# Designing a minibinder against FliW

The target is the flagellar assembly factor FliW from Algoriphagus.

Target sequence: MENIKFGLREIDTLQYAILPKAYDSSAEKFQYSFGINFSFPDIEKRIICCSSLIKYEGKTSPFLILEVAVYFEVEEESWDHLIDMKTNQITLPKSTAHHMMSLTIGSARGILHSETKNTEFNRLILPTVNLNKLIDGDVIQPMPESEKQE

Starting binder sequence: WPPLPPYKNSIWYYLRFELERDPERGGFRVAKAKAMRRRNNEEGVEERELDEDLAEDVWIILR

The predicted pose of the binder on its target:
Amino acid sequence: MENIKFGLREIDTLQYAILPKAYDSSAEKFQYSFGINFSFPDIEKRIICCSSLIKYEGKTSPFLILEVAVYFEVEEESWDHLIDMKTNQITLPKSTAHHMMSLTIGSARGILHSETKNTEFNRLILPTVNLNKLIDGDVIQPMPESEKQE
Amino acid sequence: WPPLPPYKNSIWYYLRFELERDPERGGFRVAKAKAMRRRNNEEGVEERELDEDLAEDVWIILR
Repeated sequence: MENIKFGLREIDTLQYAILPKAYDSSAEKFQYSFGINFSFPDIEKRIICCSSLIKYEGKTSPFLILEVAVYFEVEEESWDHLIDMKTNQITLPKSTAHHMMSLTIGSARGILHSETKNTEFNRLILPTVNLNKLIDGDVIQPMPESEKQE
Repeated sequence: WPPLPPYKNSIWYYLRFELERDPERGGFRVAKAKAMRRRNNEEGVEERELDEDLAEDVWIILR
């Protein structure tokens, strides 16, 4: 079993907004949208970025938006196991993807709670998500051709 | 669905929940859930609806 070693390097709040006029406290229904993303912004530094974008939406528009990104640095030997130079692909194993995204969602949950302190939205707690069903396989992406001058 | 991010070579997973009031517990529970995977890569955007219901035991408390 491959053991991928990584550390948490940075946490960044990319978006945070509350639009109280879109919130109707008497409404019987809301919509909750939740997006997660894996990206590879810096191959040379072995960085994997995991992000979580959430929106709480009323009838016509969102009333709360939060996007958090967490940047992980993968240990060099572990990183080499993700790279296939013949196919020019990077493969993040499912178990590692799940672990990194769980940490990212946990960070987003904490940030939401802290940012909404002293507002009526502090009771909005980011719900749990079944990542095993959502992330159902390895995360495979073509590597960018960063140095091809051919 | 949310706009794609500016990064190339990225994968998005989206969930959308319709929440309704839960008269027994208070707050909101999931009435309906839908999931989609969108891959933003060099060839374009791959979209696929996931076949399984992801609304297991999701309970959202709003008071």

All structures here are computed, so every effect on binding is a prediction rather than a measurement.

## Design 1: D53S

The starting binder is the first template, the best design so far. It has no reliable placement on FliW, so the contacts of its helix residue D53 are unknown. What does D53S do?

Prediction: The design ranks better and becomes the template. S53 just brushes target K133, too faint a contact to explain the gain.

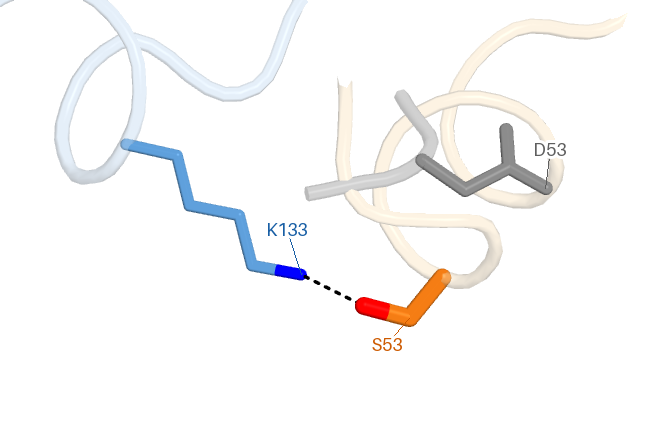
D53S beside target K133, with the old binder laid onto the new pose, the old side chain gray, the new one orange and the target blue. Here and below, any dashes link polar atoms that lie close in one sampled model; the text counts only contacts that most of the models share.

## Design 2: L15I

L15, in the binder's first strand, shares a backbone hydrogen bond with target F34 and rests against target F34 and L134. How does L15I fare?

Prediction: It ranks about the same, so the template stays. I15 keeps the backbone bond and touches target L134, but its packing against F34 goes, as does that of binder D57 against target N130. A similar hydrophobic side chain seems tolerable here.

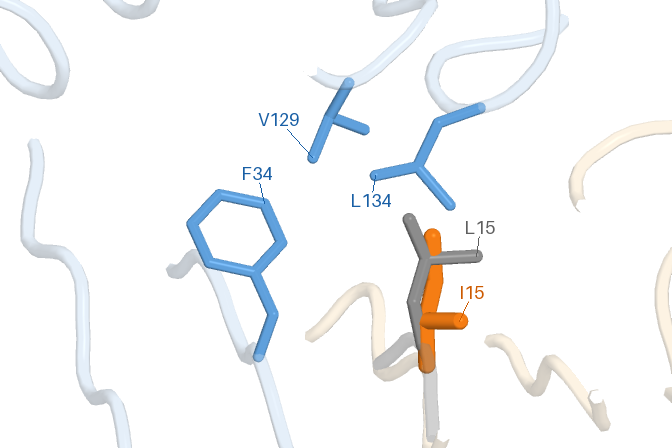
L15I with target F34, V129 and L134.

## Design 3: I60A

Binder loop residue I60 leans on target P127. What follows when I60A trims it to a methyl group?

Prediction: The ranking is essentially unchanged, and I60 stays. A60 has no lasting contact, and binder D57 lets go of target N130. New contacts from binder S10 to target Q141 and binder Y13 to target I135 may compensate.

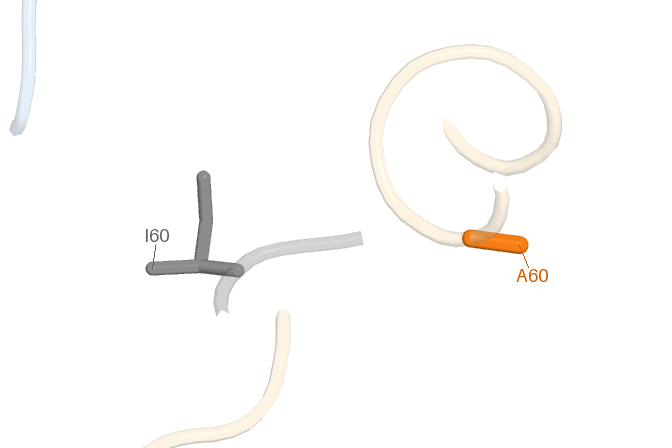
I60A, with the old binder laid onto the new pose and no target residue near enough to draw.

## Design 4: Y7K and N40L

Binder Y7, in a loop, has no steady partner, while N40, in the second strand, grazes target Q141. What do Y7K and N40L do together?

Prediction: This design ranks about level with the template, and neither change is kept. K7 finds no partner either, and L40 still only grazes Q141. Binder Y13 gains target I135, while binder D57 loses target N130 and its salt bridge to target K133.

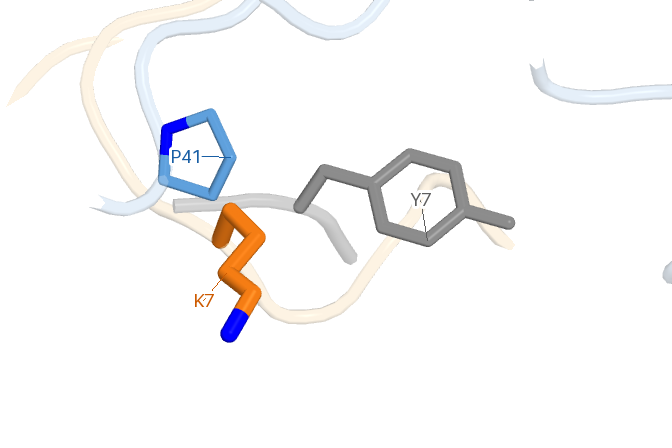
Y7K near target P41, with the old binder overlaid on the new pose.

## Design 5: Y13W

Binder Y13, in the first strand, pairs its backbone with target I36 and lies against target I36, F38 and L134. What is the effect of Y13W?

Prediction: The design ranks better, and W13 enters the template. It keeps those contacts, reaches target I135 and V139, and hydrogen-bonds to the backbone of target L134. The larger indole probably covers this hydrophobic patch more fully, while its ring NH offers a hydrogen bond donor.

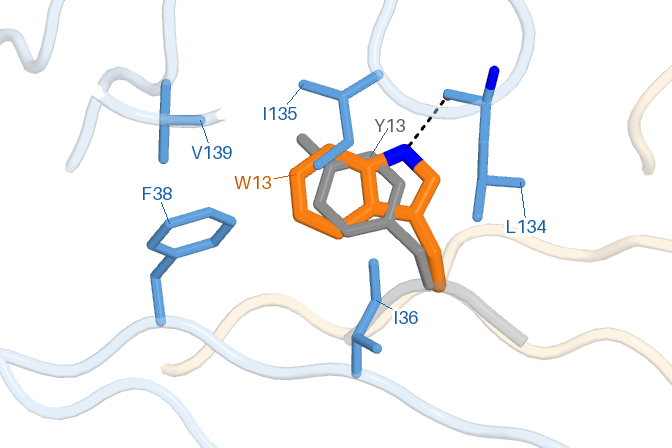
Y13W among target I36, F38, L134, I135 and V139.

## Design 6: D57A

In this template, binder helix residue D57 makes no consistent contact with FliW. How does D57A compare?

Prediction: It ranks far better and is carried forward. A57 forms a backbone hydrogen bond with target N130 and nestles against target N130, K133 and L134. Among other shifts, binder I11 gains packing against target F38, while binder L15 loses it against target F34. Alanine favors helices and is easier to bury than a carboxylate, which may let this segment settle closer.

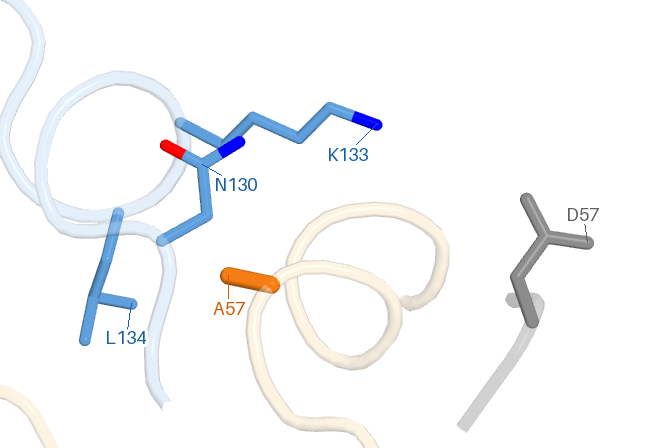
D57A with target N130, K133 and L134, the old binder superimposed on the new pose.

## Design 7: E18R

Binder E18, in the first strand, forms a salt bridge with target K29. What happens with E18R?

Prediction: The design ranks far worse and can no longer be placed reliably, so E18 stays. The likely cause is that attraction to the lysine turns into repulsion between positive charges.

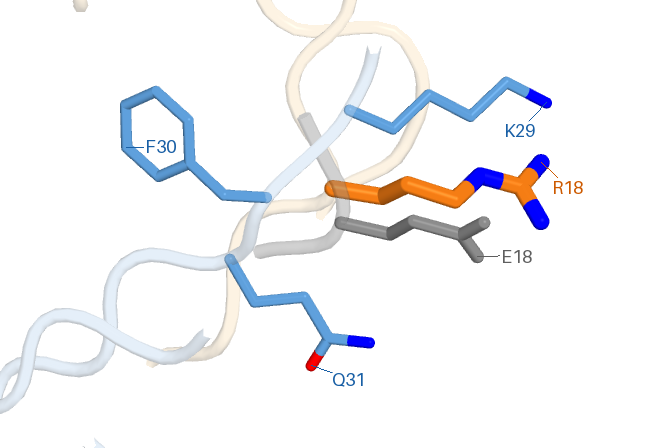
E18R with target K29, F30 and Q31.

## Design 8: R16I

On the same strand, binder R16 hydrogen-bonds to target Q31. Where does R16I leave the design?

Prediction: It ranks much as before, and the template keeps R16. I16 lies against Q31 instead of bonding to it, suggesting that packing can stand in for this polar contact.

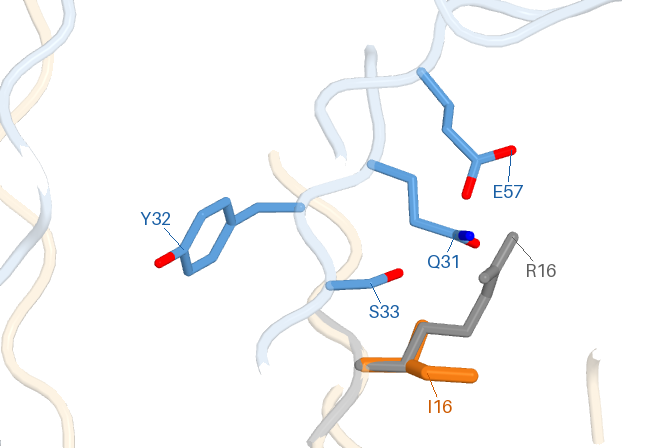
R16I with target Q31, Y32, S33 and E57.

## Design 9: Y14W and E42R

Binder Y14, in the first strand, covers target G35, and binder loop residue E42 skims target P144. How do Y14W and E42R fare?

Prediction: Together they rank far worse and are dropped. W14 spreads over target F34, G35 and L53, while R42 has no stable contact. Hydrogen bonds from binder R39 to target Q141 and binder A57 to target N130 disappear. These losses may outweigh the added packing, though neither change can be singled out.

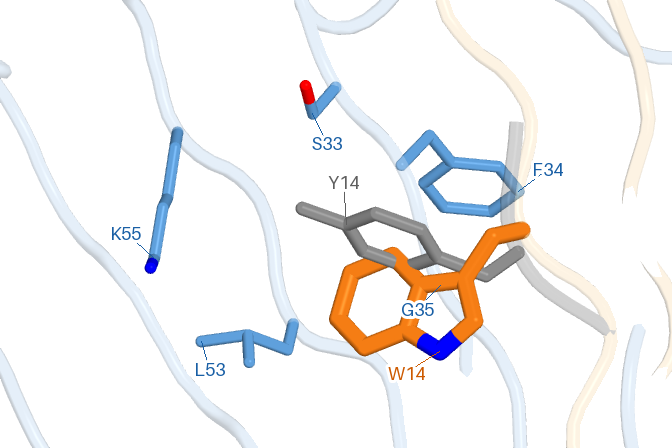
Y14W with target S33, F34, G35, L53 and K55.

## Design 10: P2E and L15I

Binder P2, in the opening loop, lightly touches target K55. Binder L15 pairs with the backbone of target F34 and contacts target L134. What comes of combining P2E and L15I?

Prediction: The design ranks far worse, with no dependable binding mode, and the template stands. L15I alone is neutral in design 2, which casts suspicion on P2E, but that comparison uses an earlier template.

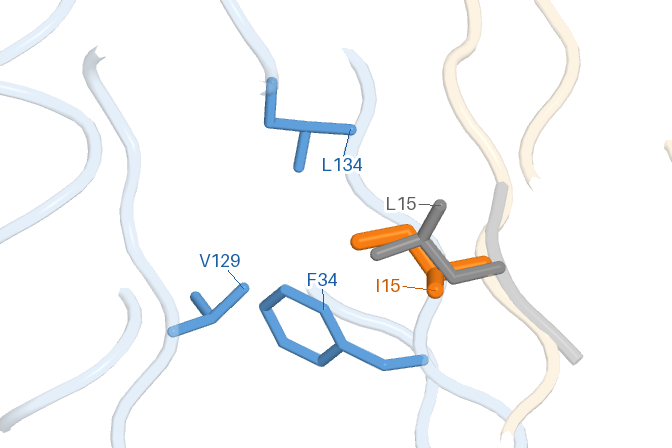
L15I alongside target F34, V129 and L134.

## Design 11: Y14F

Binder Y14 rests on target G35. What happens when Y14F removes only its hydroxyl group?

Prediction: The result ranks far worse and is set aside. F14 still covers G35, but binder A57 loses its backbone bond to target N130, binder V58 its packing against target F34, and binder R39 its packing against target Q141. The binder may shift as a whole, though the local contacts do not explain why.

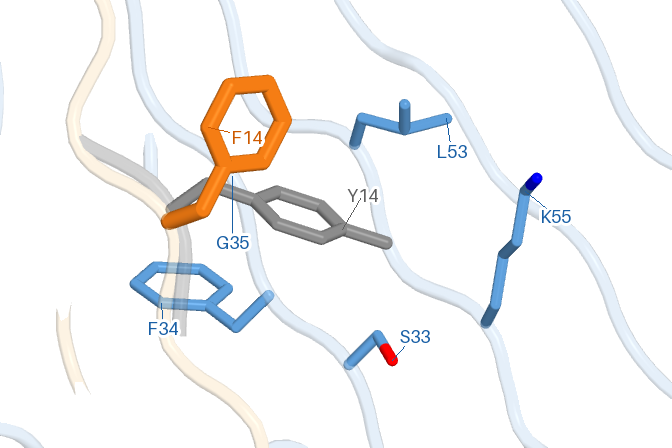
Y14F with target S33, F34, G35, L53 and K55.

## Design 12: E20D

Binder E20, in the first strand, has only glancing contact with target E28 and K29. Does shortening it with E20D matter?

Prediction: The ranking holds about steady, and E20 remains. D20 forms a salt bridge with target K29, and binder N40 gains a backbone hydrogen bond to target Q141. Since binder E18 already pairs with that lysine, another acid may add little.

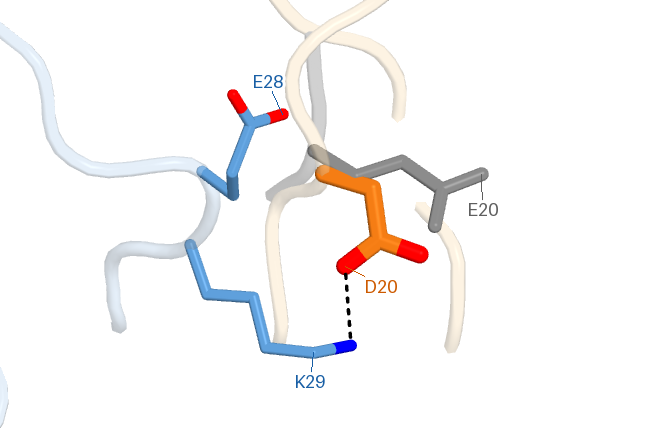
E20D beside target E28 and K29.

## Design 13: N9D and Y14W

Binder loop residue N9 hydrogen-bonds to the backbone of target P142 and touches target P144, while binder Y14 covers target G35. What do N9D and Y14W produce?

Prediction: The pair ranks far worse and is not kept. D9 only brushes target Q141 and P142, and W14 again reaches target F34, G35 and L53. Backbone hydrogen bonds from binder S10 to target Q141 and binder I11 to target F38 are lost, suggesting that the start of the strand loosens. Aspartate lacks asparagine's side-chain donor, but either change could be responsible.

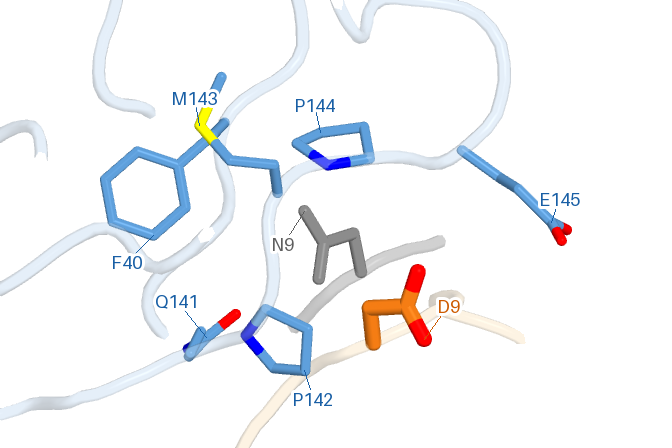
N9D with target F40 and Q141 through E145.

## Design 14: N9Q and E18V

Binder N9 contacts target P142 and P144, and binder E18 pairs with target K29. How does a design with N9Q and E18V compare?

Prediction: It ranks far worse and has no trustworthy placement, leaving the template as it is. Valine cannot form the salt bridge, so the resemblance to E18R points toward loss of the acid, although N9Q may contribute.

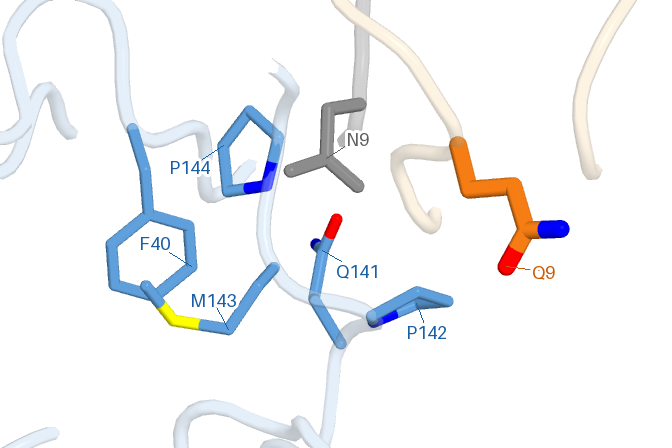
N9Q with target F40 and Q141 through P144.

## Design 15: Y14V and N40T

Binder Y14 lies over target G35, and N40, in the binder's second strand, grazes target Q141. What is the outcome of Y14V with N40T?

Prediction: The design ranks better, and both changes join the template. V14 only skims target F34 and G35, while T40 makes a backbone hydrogen bond to target Q141. Valine and threonine are both beta-branched and favor strands, so they may steady the binder's sheet. Their separate contributions are unknown.

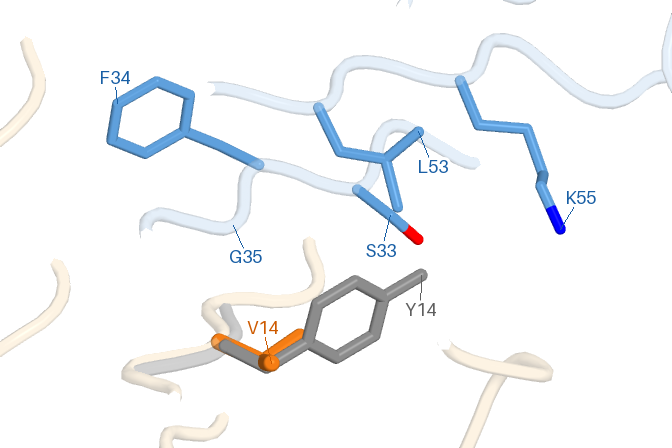
Y14V with target S33, F34, G35, L53 and K55.

## Design 16: L15V and I60V

Binder L15 bonds to the backbone of target F34 and touches target L134. Binder I60 now sits against target Y32 and P127. What if L15V and I60V shorten both?

Prediction: This combination ranks worse and is dropped. V15 keeps the backbone bond but trades its packing from target L134 to F34, and V60 keeps both partners. Binder P5 also loses target L53. Smaller side chains may fill the interface less snugly.

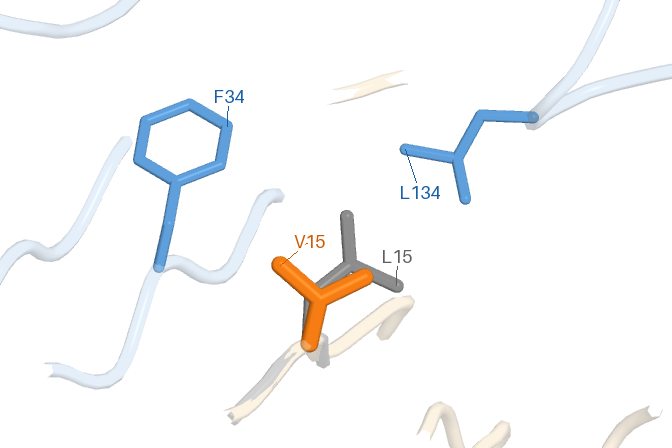
L15V with target F34 and L134.

## Design 17: L15M and R39Y

Binder L15 has the same contacts with target F34 and L134. In the second strand, binder R39 hydrogen-bonds to target Q141 and the backbone of target I140. How do L15M and R39Y fare?

Prediction: They rank worse, so neither is adopted. M15 retains the backbone bond and lies against both F34 and L134, but Y39 makes only slight contact with Q141. Losing arginine's hydrogen bonds is a plausible cause, though the changes are not separated.

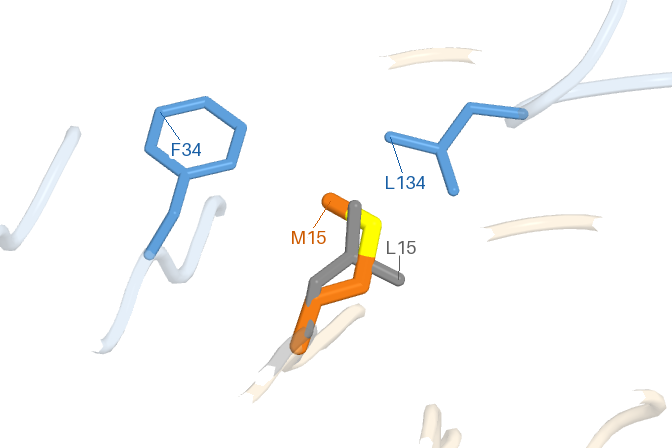
L15M with target F34 and L134.

## Design 18: I60V

Binder I60 contacts target Y32 and P127. What does I60V do alone?

Prediction: It ranks worse, and I60 stays. V60 touches Y32 but loses P127, and this change may also account for the result of design 16. Yet I60A loses P127 without penalty in design 3, so the value of isoleucine seems to depend on the template.

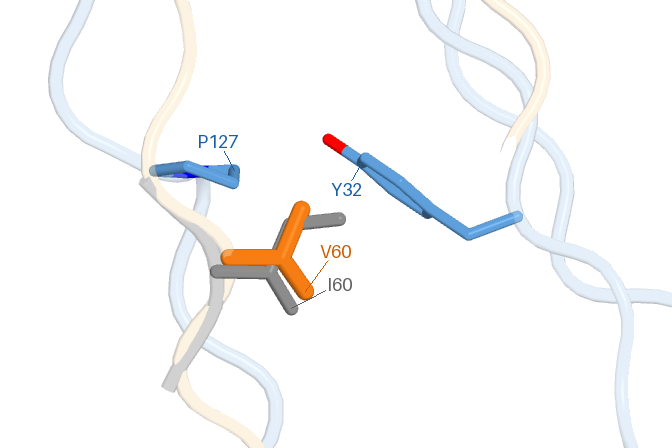
I60V with target Y32 and P127.

## Design 19: N9T

Binder N9 now pairs its backbone with target F40, hydrogen-bonds to target Q141 and touches target P144. What follows from N9T?

Prediction: The design ranks about the same, and the template is retained. T9 keeps the F40 and P144 contacts and rests against Q141 instead of bonding to it. Added packing elsewhere, including binder Y7 against target S39, may offset this and the lost hydrogen bond from binder S10 to target N37.

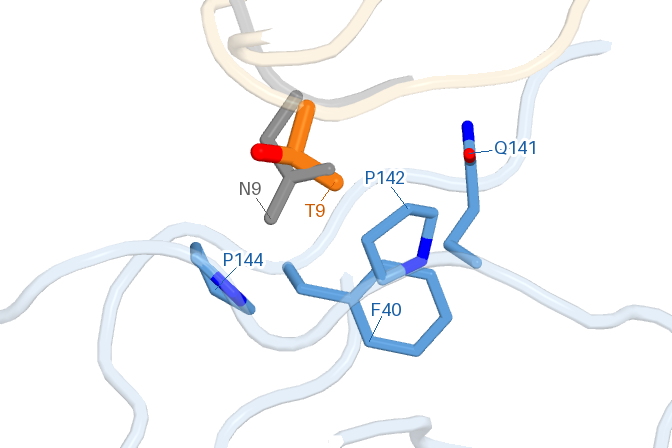
N9T with target F40, Q141, P142 and P144.

## What FliW wants from a binder

The best overall is design 15, carrying D53S, Y13W, D57A, Y14V and N40T. It ranks far better than the start, and its interface is predicted with confidence.

Final binder sequence: WPPLPPYKNSIWWVLRFELERDPERGGFRVAKAKAMRRRTNEEGVEERELDESLAEAVWIILR

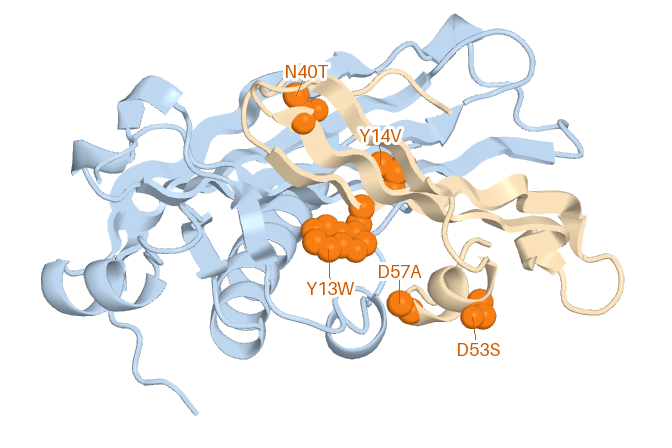
The whole final complex, with the target pale blue, the binder pale orange and side chains that differ from the start as orange spheres.

The predictions favor a binder that pairs a strand with FliW, backbone to backbone: binder N9, I11, W13, L15, F17 and L19 run along target F40, F38, I36, F34, Y32 and F30. On that strand, they favor tryptophan at position 13 for the hydrophobic patch around target I36, F38 and L134, and an acid at position 18 facing target K29. Leucine suits binder position 15, while positions 9, 16 and 20 tolerate threonine, isoleucine and aspartate, respectively.

In the binder's helix, small uncharged residues are preferred to aspartate: serine at 53 and especially alanine at 57, beside target N130. Valine at binder position 14 and threonine at 40 are favored as a pair. In the final setting, isoleucine at binder position 60 spans target Y32 and P127, and arginine at 39 supplies hydrogen bonds to target I140 and Q141.

The predictions argue against replacing the acid at binder position 18, putting phenylalanine or probably tryptophan at 14, and shortening I60 in the final template. P2E and R39Y are also suspect, though neither is tested alone. Extra local packing is not expected to strengthen binding when it comes at the cost of backbone hydrogen bonds elsewhere.